Engineer: The target is a DUF5329 family protein from Spartinivicinus, or possibly one domain of it: MFNLVNKLLLMTTLFSLTIPTFSNSQADIANNESRAWGSEQQEEVAHLLEFVRNSACTMMRNGASHNSLEAAQHILNKYDYFKEDIQTTERFIQLAASRSTLTGKDYQVQCNNQPSVTSRDWLMTELQNFRSNQYQY

The starting binder is a nanobody, numbered sequentially along its chain: DVQLQASGGGSVQAGGSLRLSCVASQNISSFFTMGWYRQVPGSQRERVALINILGTSYAGSVEGRFTISRDNAKNSIYLQMNNLKPEDSAVYYCRASHGGIYWGQGTQVTVSS

Folding the sequences together gives this model.
Amino acid sequence: MFNLVNKLLLMTTLFSLTIPTFSNSQADIANNESRAWGSEQQEEVAHLLEFVRNSACTMMRNGASHNSLEAAQHILNKYDYFKEDIQTTERFIQLAASRSTLTGKDYQVQCNNQPSVTSRDWLMTELQNFRSNQYQY
Amino acid sequence: DVQLQASGGGSVQAGGSLRLSCVASQNISSFFTMGWYRQVPGSQRERVALINILGTSYAGSVEGRFTISRDNAKNSIYLQMNNLKPEDSAVYYCRASHGGIYWGQGTQVTVSS
Repeated sequence: MFNLVNKLLLMTTLFSLTIPTFSNSQADIANNESRAWGSEQQEEVAHLLEFVRNSACTMMRNGASHNSLEAAQHILNKYDYFKEDIQTTERFIQLAASRSTLTGKDYQVQCNNQPSVTSRDWLMTELQNFRSNQYQY
Repeated sequence: DVQLQASGGGSVQAGGSLRLSCVASQNISSFFTMGWYRQVPGSQRERVALINILGTSYAGSVEGRFTISRDNAKNSIYLQMNNLKPEDSAVYYCRASHGGIYWGQGTQVTVSS
């Protein structure tokens, strides 16, 4: 189920993001198995959930502090709620892990001796790290 | 570090079945991405099937014929391979993604016409 006013805006943004510069048809996208939602995105999302769960970090949601286990479970619950609208790992981060559905406020993450960052930026960085390591071996 | 041992390969006639097993050296959780890959000589390893907290996925060439499963109590995953075809002949590798990427030693599957 769609969940918010942001869903309407996200639908518009998604059309803009998914079509912009590809030279050809959606057939090229469908023929690129590594770019479609499938096992690669499934592995990336599971990695991000494990990364959150095993972190020594605190997530701030709507002014309340949550430990890494609670944060991972919350994100997993939001994934289950939005999964039919999640076609990419980036959409997973956006819909399940970036901001409160209720208030629209961005989640903040505090890890040990580092400055607070948004959950969105934190997970996008980890996604890049993960992708950089996938071609090894 | 996670050590993985794959077994269950062998030779079968086309249309036959085999079941592969992979045992991990430590407790696995549903968050670990576990999977099966295969390789023929001269080619890169091809992803066959994955399982993790989000469910299962399969390469298109094996969907409907192969089933991956997990038994956390035995620290194991399995690949049930039905309706095998000669093009399924390969060395099959178990893989785990947990903080890093870990591979088992391969097990040979040979499907004759």

Where does it sit?

Analyst: Mainly along the target's helix from S39 to R53, with L76, Y79 and the stretch from E126 to Y137 nearby. All structures here are models, and every statement about binding comes from a computed assessment of the interface, not a measurement. Each mutant is compared with the template, the best design so far.

Engineer: Take F32S in CDR1 with G99R in CDR3. Both old residues only graze the target's E50.

Analyst: Predicted affinity rises, and this becomes the template. The binder shifts: S32 rests against the target's H47 and E50, I53 gains A46 and L49, and the S29 backbone hydrogen-bonds to R53, while F31 loses its contacts. R99 has no stable partner. A smaller residue at 32 may let the loop settle, but neither swap is tested alone.

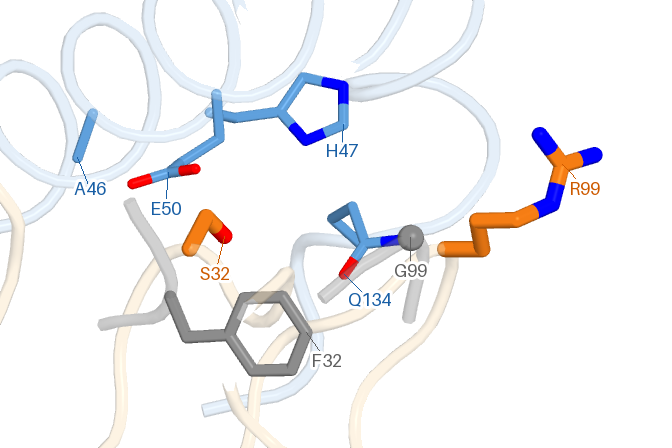
F32S and G99R near the target's A46, H47, E50 and Q134, with old side chains gray, new ones orange and target residues blue. The close-ups each come from a single predicted structure, whose polar contacts are dashed; the description keeps to bonds found in a majority of the models.

Engineer: What about S32G with S97A? S32 lies against H47 and E50, and S97 in CDR3 brushes the target's F130.

Analyst: Predicted affinity holds level, so the template stays. G32 and A97 make only faint contact, while the R99 backbone gains a hydrogen bond to the target's N133. Neither serine hydroxyl seems essential.

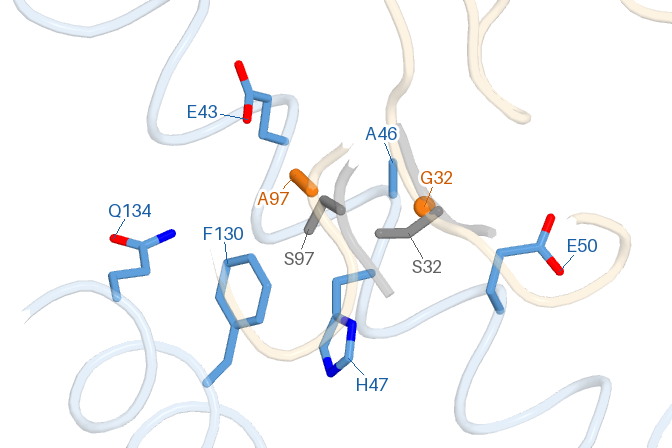
S32G and S97A with the target's E43, H47, E50 and F130.

Engineer: And T33H? That CDR1 threonine leans on the target's E43.

Analyst: The calculation strongly disfavors it and finds no reliable binding position. A histidine ring may be too bulky this close to the helix.

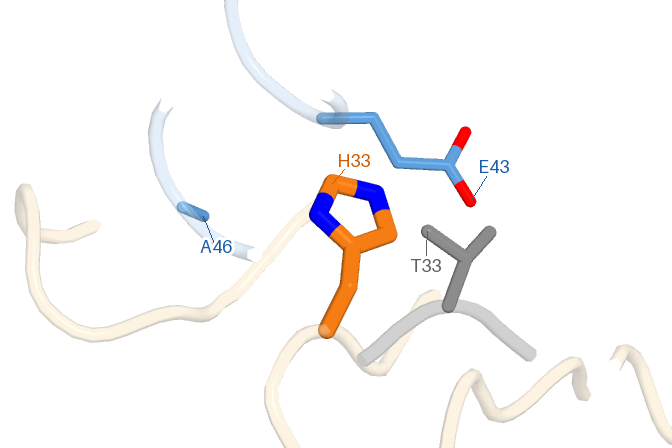
T33H with the target's E43 and A46.

Engineer: Suppose S32D and R99A. S32 touches H47 and E50, and R99 has no lasting contact.

Analyst: The predicted effect is neutral, and neither is kept. D32 puts a negative charge beside E50, and A99 has no partner. The shifted binder loses the S29 bond but gains one from R95 to the target's Q134, which may compensate.

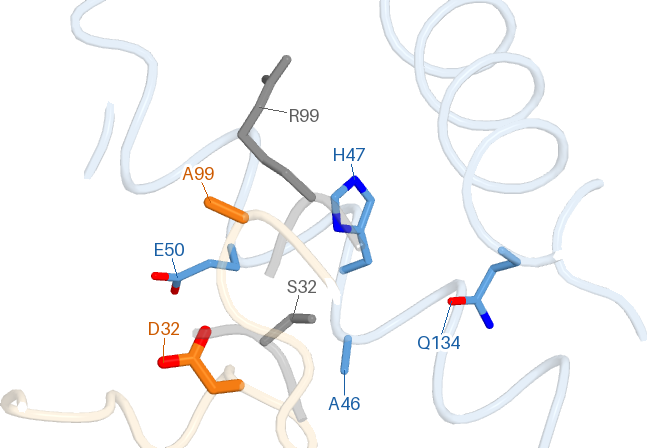
S32D and R99A with the target's A46, H47, E50 and Q134.

Engineer: How does L54N fare? In CDR2, L54 nestles against the target's Q42, V45 and Y79.

Analyst: Predicted affinity falls sharply, with no dependable model of the complex. Valine and a tyrosine ring offer a greasy surface that probably suits leucine much better than a polar amide.

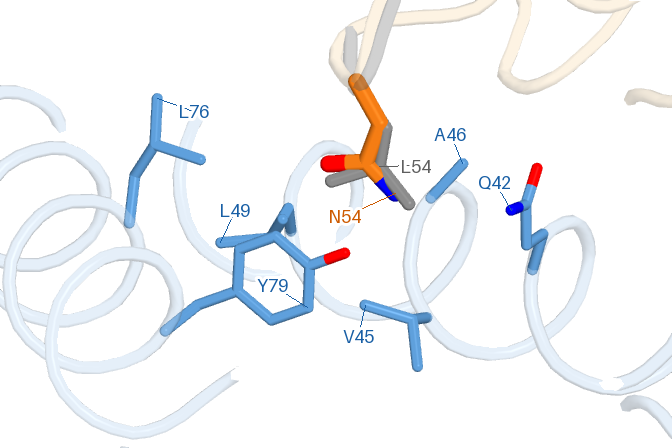
L54N laid onto the template's pose, with the target's Q42, V45, L49 and Y79.

Engineer: Now S29T in CDR1 and N52T in CDR2. The S29 backbone bonds to R53, and N52 sits against the target's A46.

Analyst: The predicted effect is strongly negative. T52 still meets A46, but the binder moves, T29 loses R53 and I53 comes off A46. New hydrogen bonds from S32 and S57 evidently don't make up for it. Either threonine could be responsible.

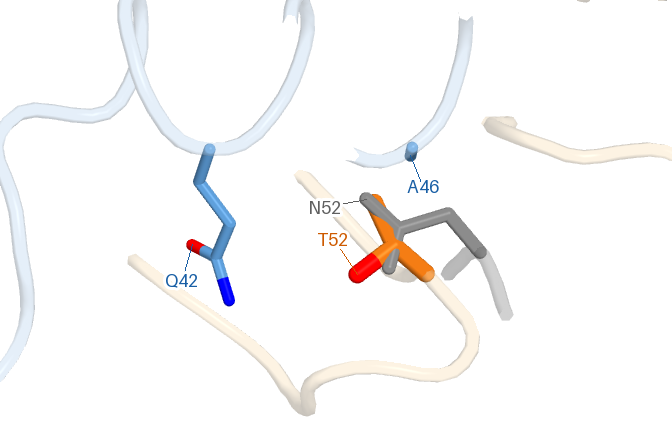
N52T with the target's Q42 and A46.

Engineer: Consider I53R with R95Y. I53 in CDR2 covers the target's A46, L49 and L76, and R95 in CDR3 forms a salt bridge with E43.

Analyst: Predicted affinity is far lower, and no trustworthy complex emerges. One swap brings charge to a hydrophobic patch and the other removes a charge pair, so both are plausible causes.

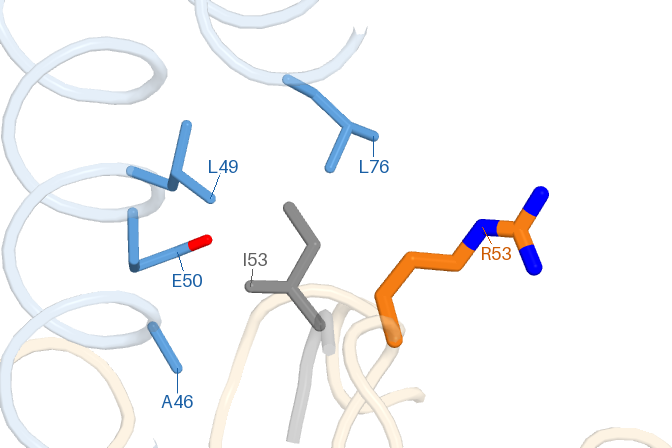
I53R with the target's A46, L49, E50 and L76.

Engineer: What does H98N do? In the template, this CDR3 histidine has no persistent target contact.

Analyst: The calculation favors it, making this the new template. After a shift, N98 and R99 form backbone hydrogen bonds with the target's Q134, and R99 makes a salt bridge with E126, though the S29 bond goes. Asparagine probably helps indirectly, by letting the loop lie differently.

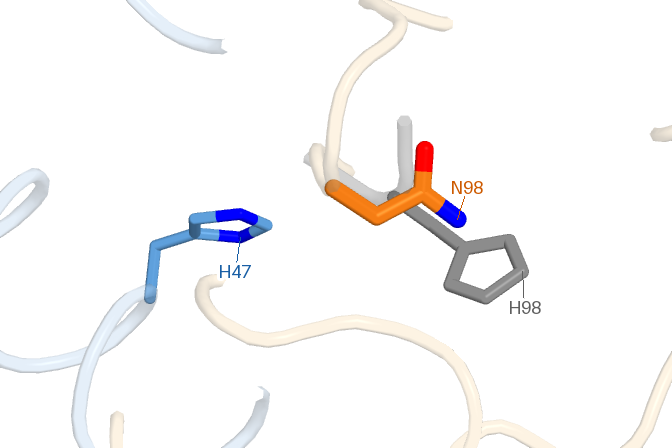
H98N with the target's H47.

Engineer: And S32T, where the serine meets H47 and E50?

Analyst: Predicted affinity falls steeply. T32 touches the same residues, and R99 loses its backbone bond to Q134. The contacts hardly explain so large a drop; perhaps the branched side chain constrains the loop.

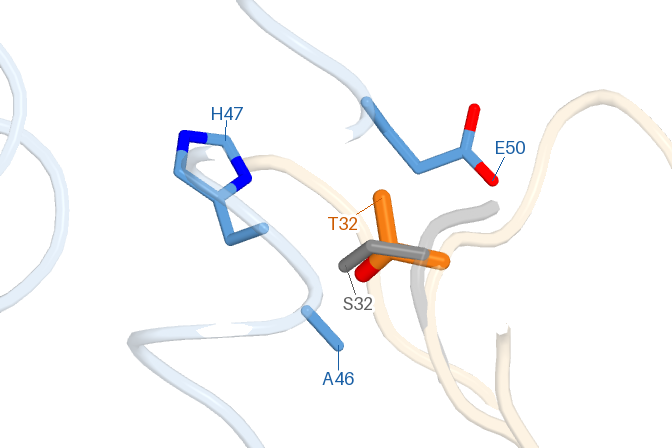
S32T with the target's A46, H47 and E50.

Engineer: Take S97E. The serine now just skims E43.

Analyst: The predicted effect is negative. E97 hydrogen-bonds to H47 but sits near the like-charged E43, and repulsion is a likely cost. The binder shifts, parting S32 from H47, L50 from E43 and N98 from Q134.

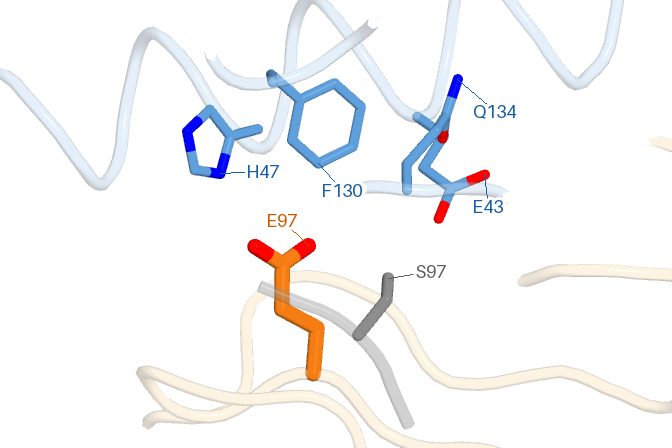
S97E with the target's E43, H47, F130 and Q134.

Engineer: What if L54N and R95Y come together? L54 still contacts Q42, V45 and Y79, and R95 pairs with E43.

Analyst: The pair is heavily disfavored by the calculation, which cannot place the binder reliably. L54N did that alone on the earlier template, so this says little about R95 itself.

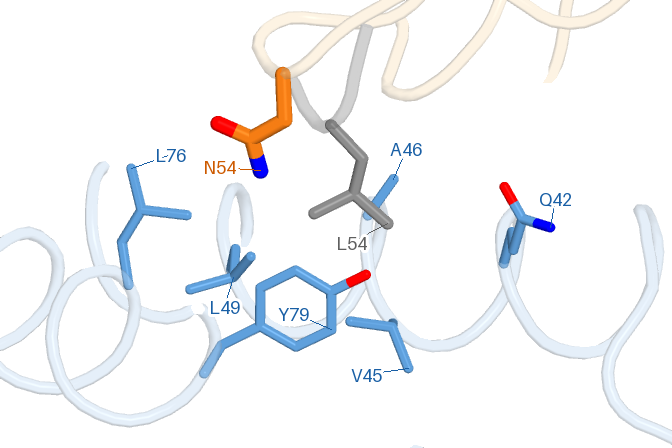
L54N laid onto the template's pose, with the target's Q42, V45, L76 and Y79.

Engineer: How about S29D? S29 no longer holds on to the target.

Analyst: Predicted affinity is essentially unchanged, and the template stands. D29 only grazes the target's N54, so it probably lies too far out to matter.

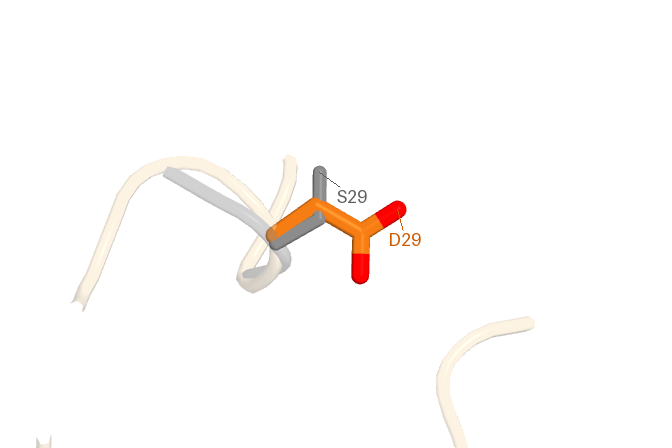
S29D, with no target residue close enough to draw.

Engineer: Now S32I and G100Y. S32 rests on H47 and E50, and G100 in CDR3 brushes Q134.

Analyst: The predicted effect is markedly negative. I32 meets A46 and H47, and Y100 lies against the target's Y135. Despite some gains elsewhere, framework R47 loses its hydrogen bond to S39, L50 leaves E43 and L54 leaves Q42. Added bulk at either position may disturb the fit.

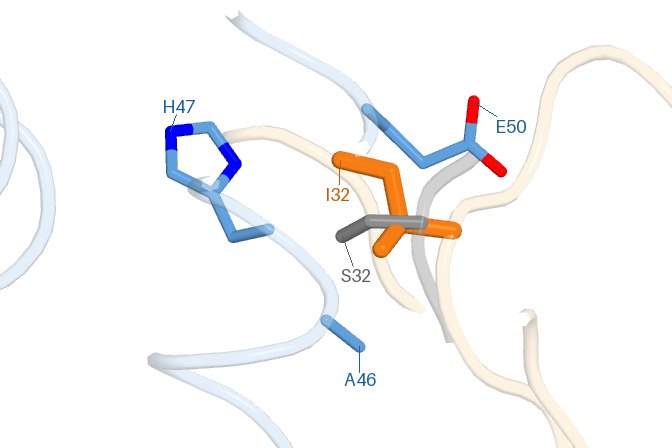
S32I with the target's A46, H47 and E50.

Engineer: What of M34L with S97R? M34 in CDR1 makes no regular target contact, and S97 skims E43.

Analyst: Predicted affinity is higher, and both swaps enter the template. R97 forms salt bridges with the target's E40 and E43 and lies against F130, though N98, R99 and I101 let go of Q134. L34 stays off the target. Arginine is the likelier contributor, since glutamate here was disfavored, but it isn't isolated.

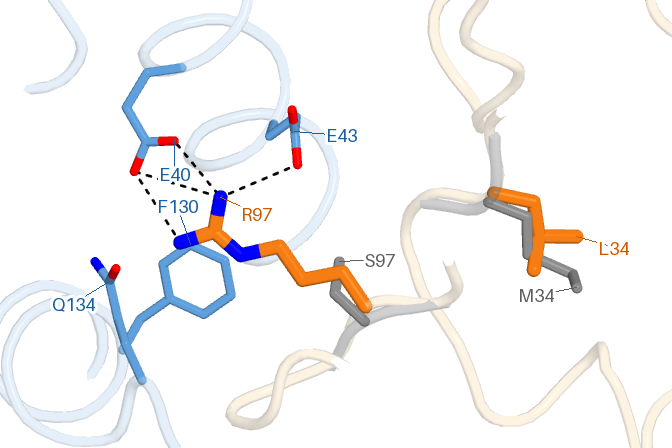
S97R and M34L with the target's E40, E43, F130 and Q134.

Engineer: Suppose S32I with G100N. S32 still touches H47 and E50, and G100 lightly meets N133 and Y135.

Analyst: Predicted affinity falls. I32 adds contact with A46, and N100 reaches the target's Y135 and Y137, so lost contacts don't explain it. Isoleucine, like threonine, branches close to the backbone, which may be awkward at 32, though losing the flexible glycine could also matter.

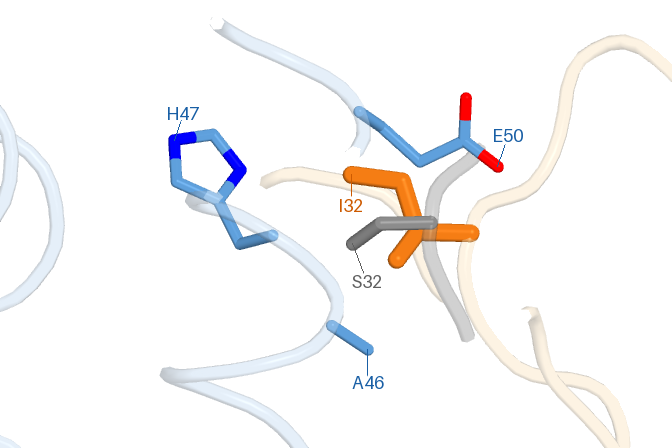
S32I beside the target's A46, H47 and E50.

Engineer: And R97Y with R99G? R97 pairs with E40 and E43 and touches F130; R99 pairs with E126 and touches the target's N129.

Analyst: Predicted affinity is much lower, with no credible bound arrangement. Removing both arginines probably costs CDR3 much of its hold on those glutamates, though their shares can't be separated.

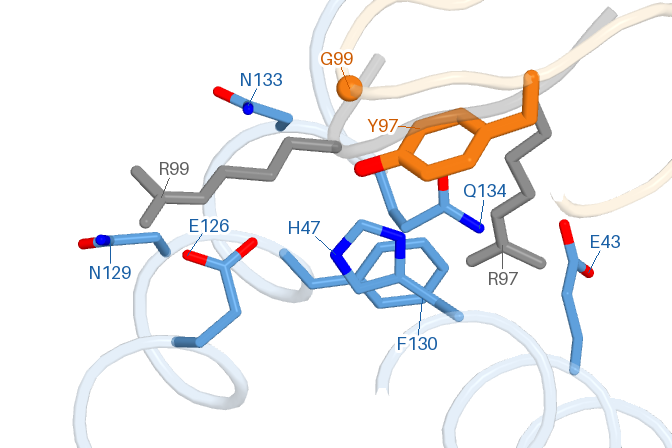
R97Y and R99G with the target's E43, E126, N129 and F130.

Engineer: Which design comes out best overall?

Analyst: The one carrying F32S, M34L, S97R, H98N and G99R. Its predicted affinity is far higher than the start's, and its interface is modelled with confidence. Its sequence is: DVQLQASGGGSVQAGGSLRLSCVASQNISSFSTLGWYRQVPGSQRERVALINILGTSYAGSVEGRFTISRDNAKNSIYLQMNNLKPEDSAVYYCRARNRGIYWGQGTQVTVSS

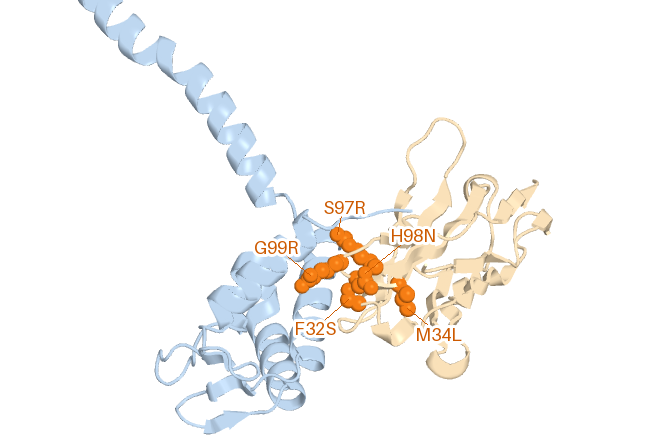
The whole final complex, with the target pale blue, the binder pale orange and side chains that differ from the start as orange spheres.

Engineer: So what does this target want from a binder?

Analyst: The predictions favor positive charge in CDR3 and hydrophobic side chains in CDR2. The binder's R95 and R97 meet the target's E43, R97 also reaches E40, and R99 pairs with E126. Asparagine is preferred to histidine at 98, between those arginines. I53 covers the target's A46 and L49, and L54 fits against Q42, V45 and Y79. Compact S32 and T33 lie along the helix, supported by R47, L50 and N52, while I101 touches the target's Q136.

The calculation argues against threonine at 32, histidine at 33, asparagine at 54 and glutamate at 97. On the weaker evidence of paired swaps, it also discourages isoleucine at 32, threonine at 52, charge at 53, enlarging G100 and removing the CDR3 arginines.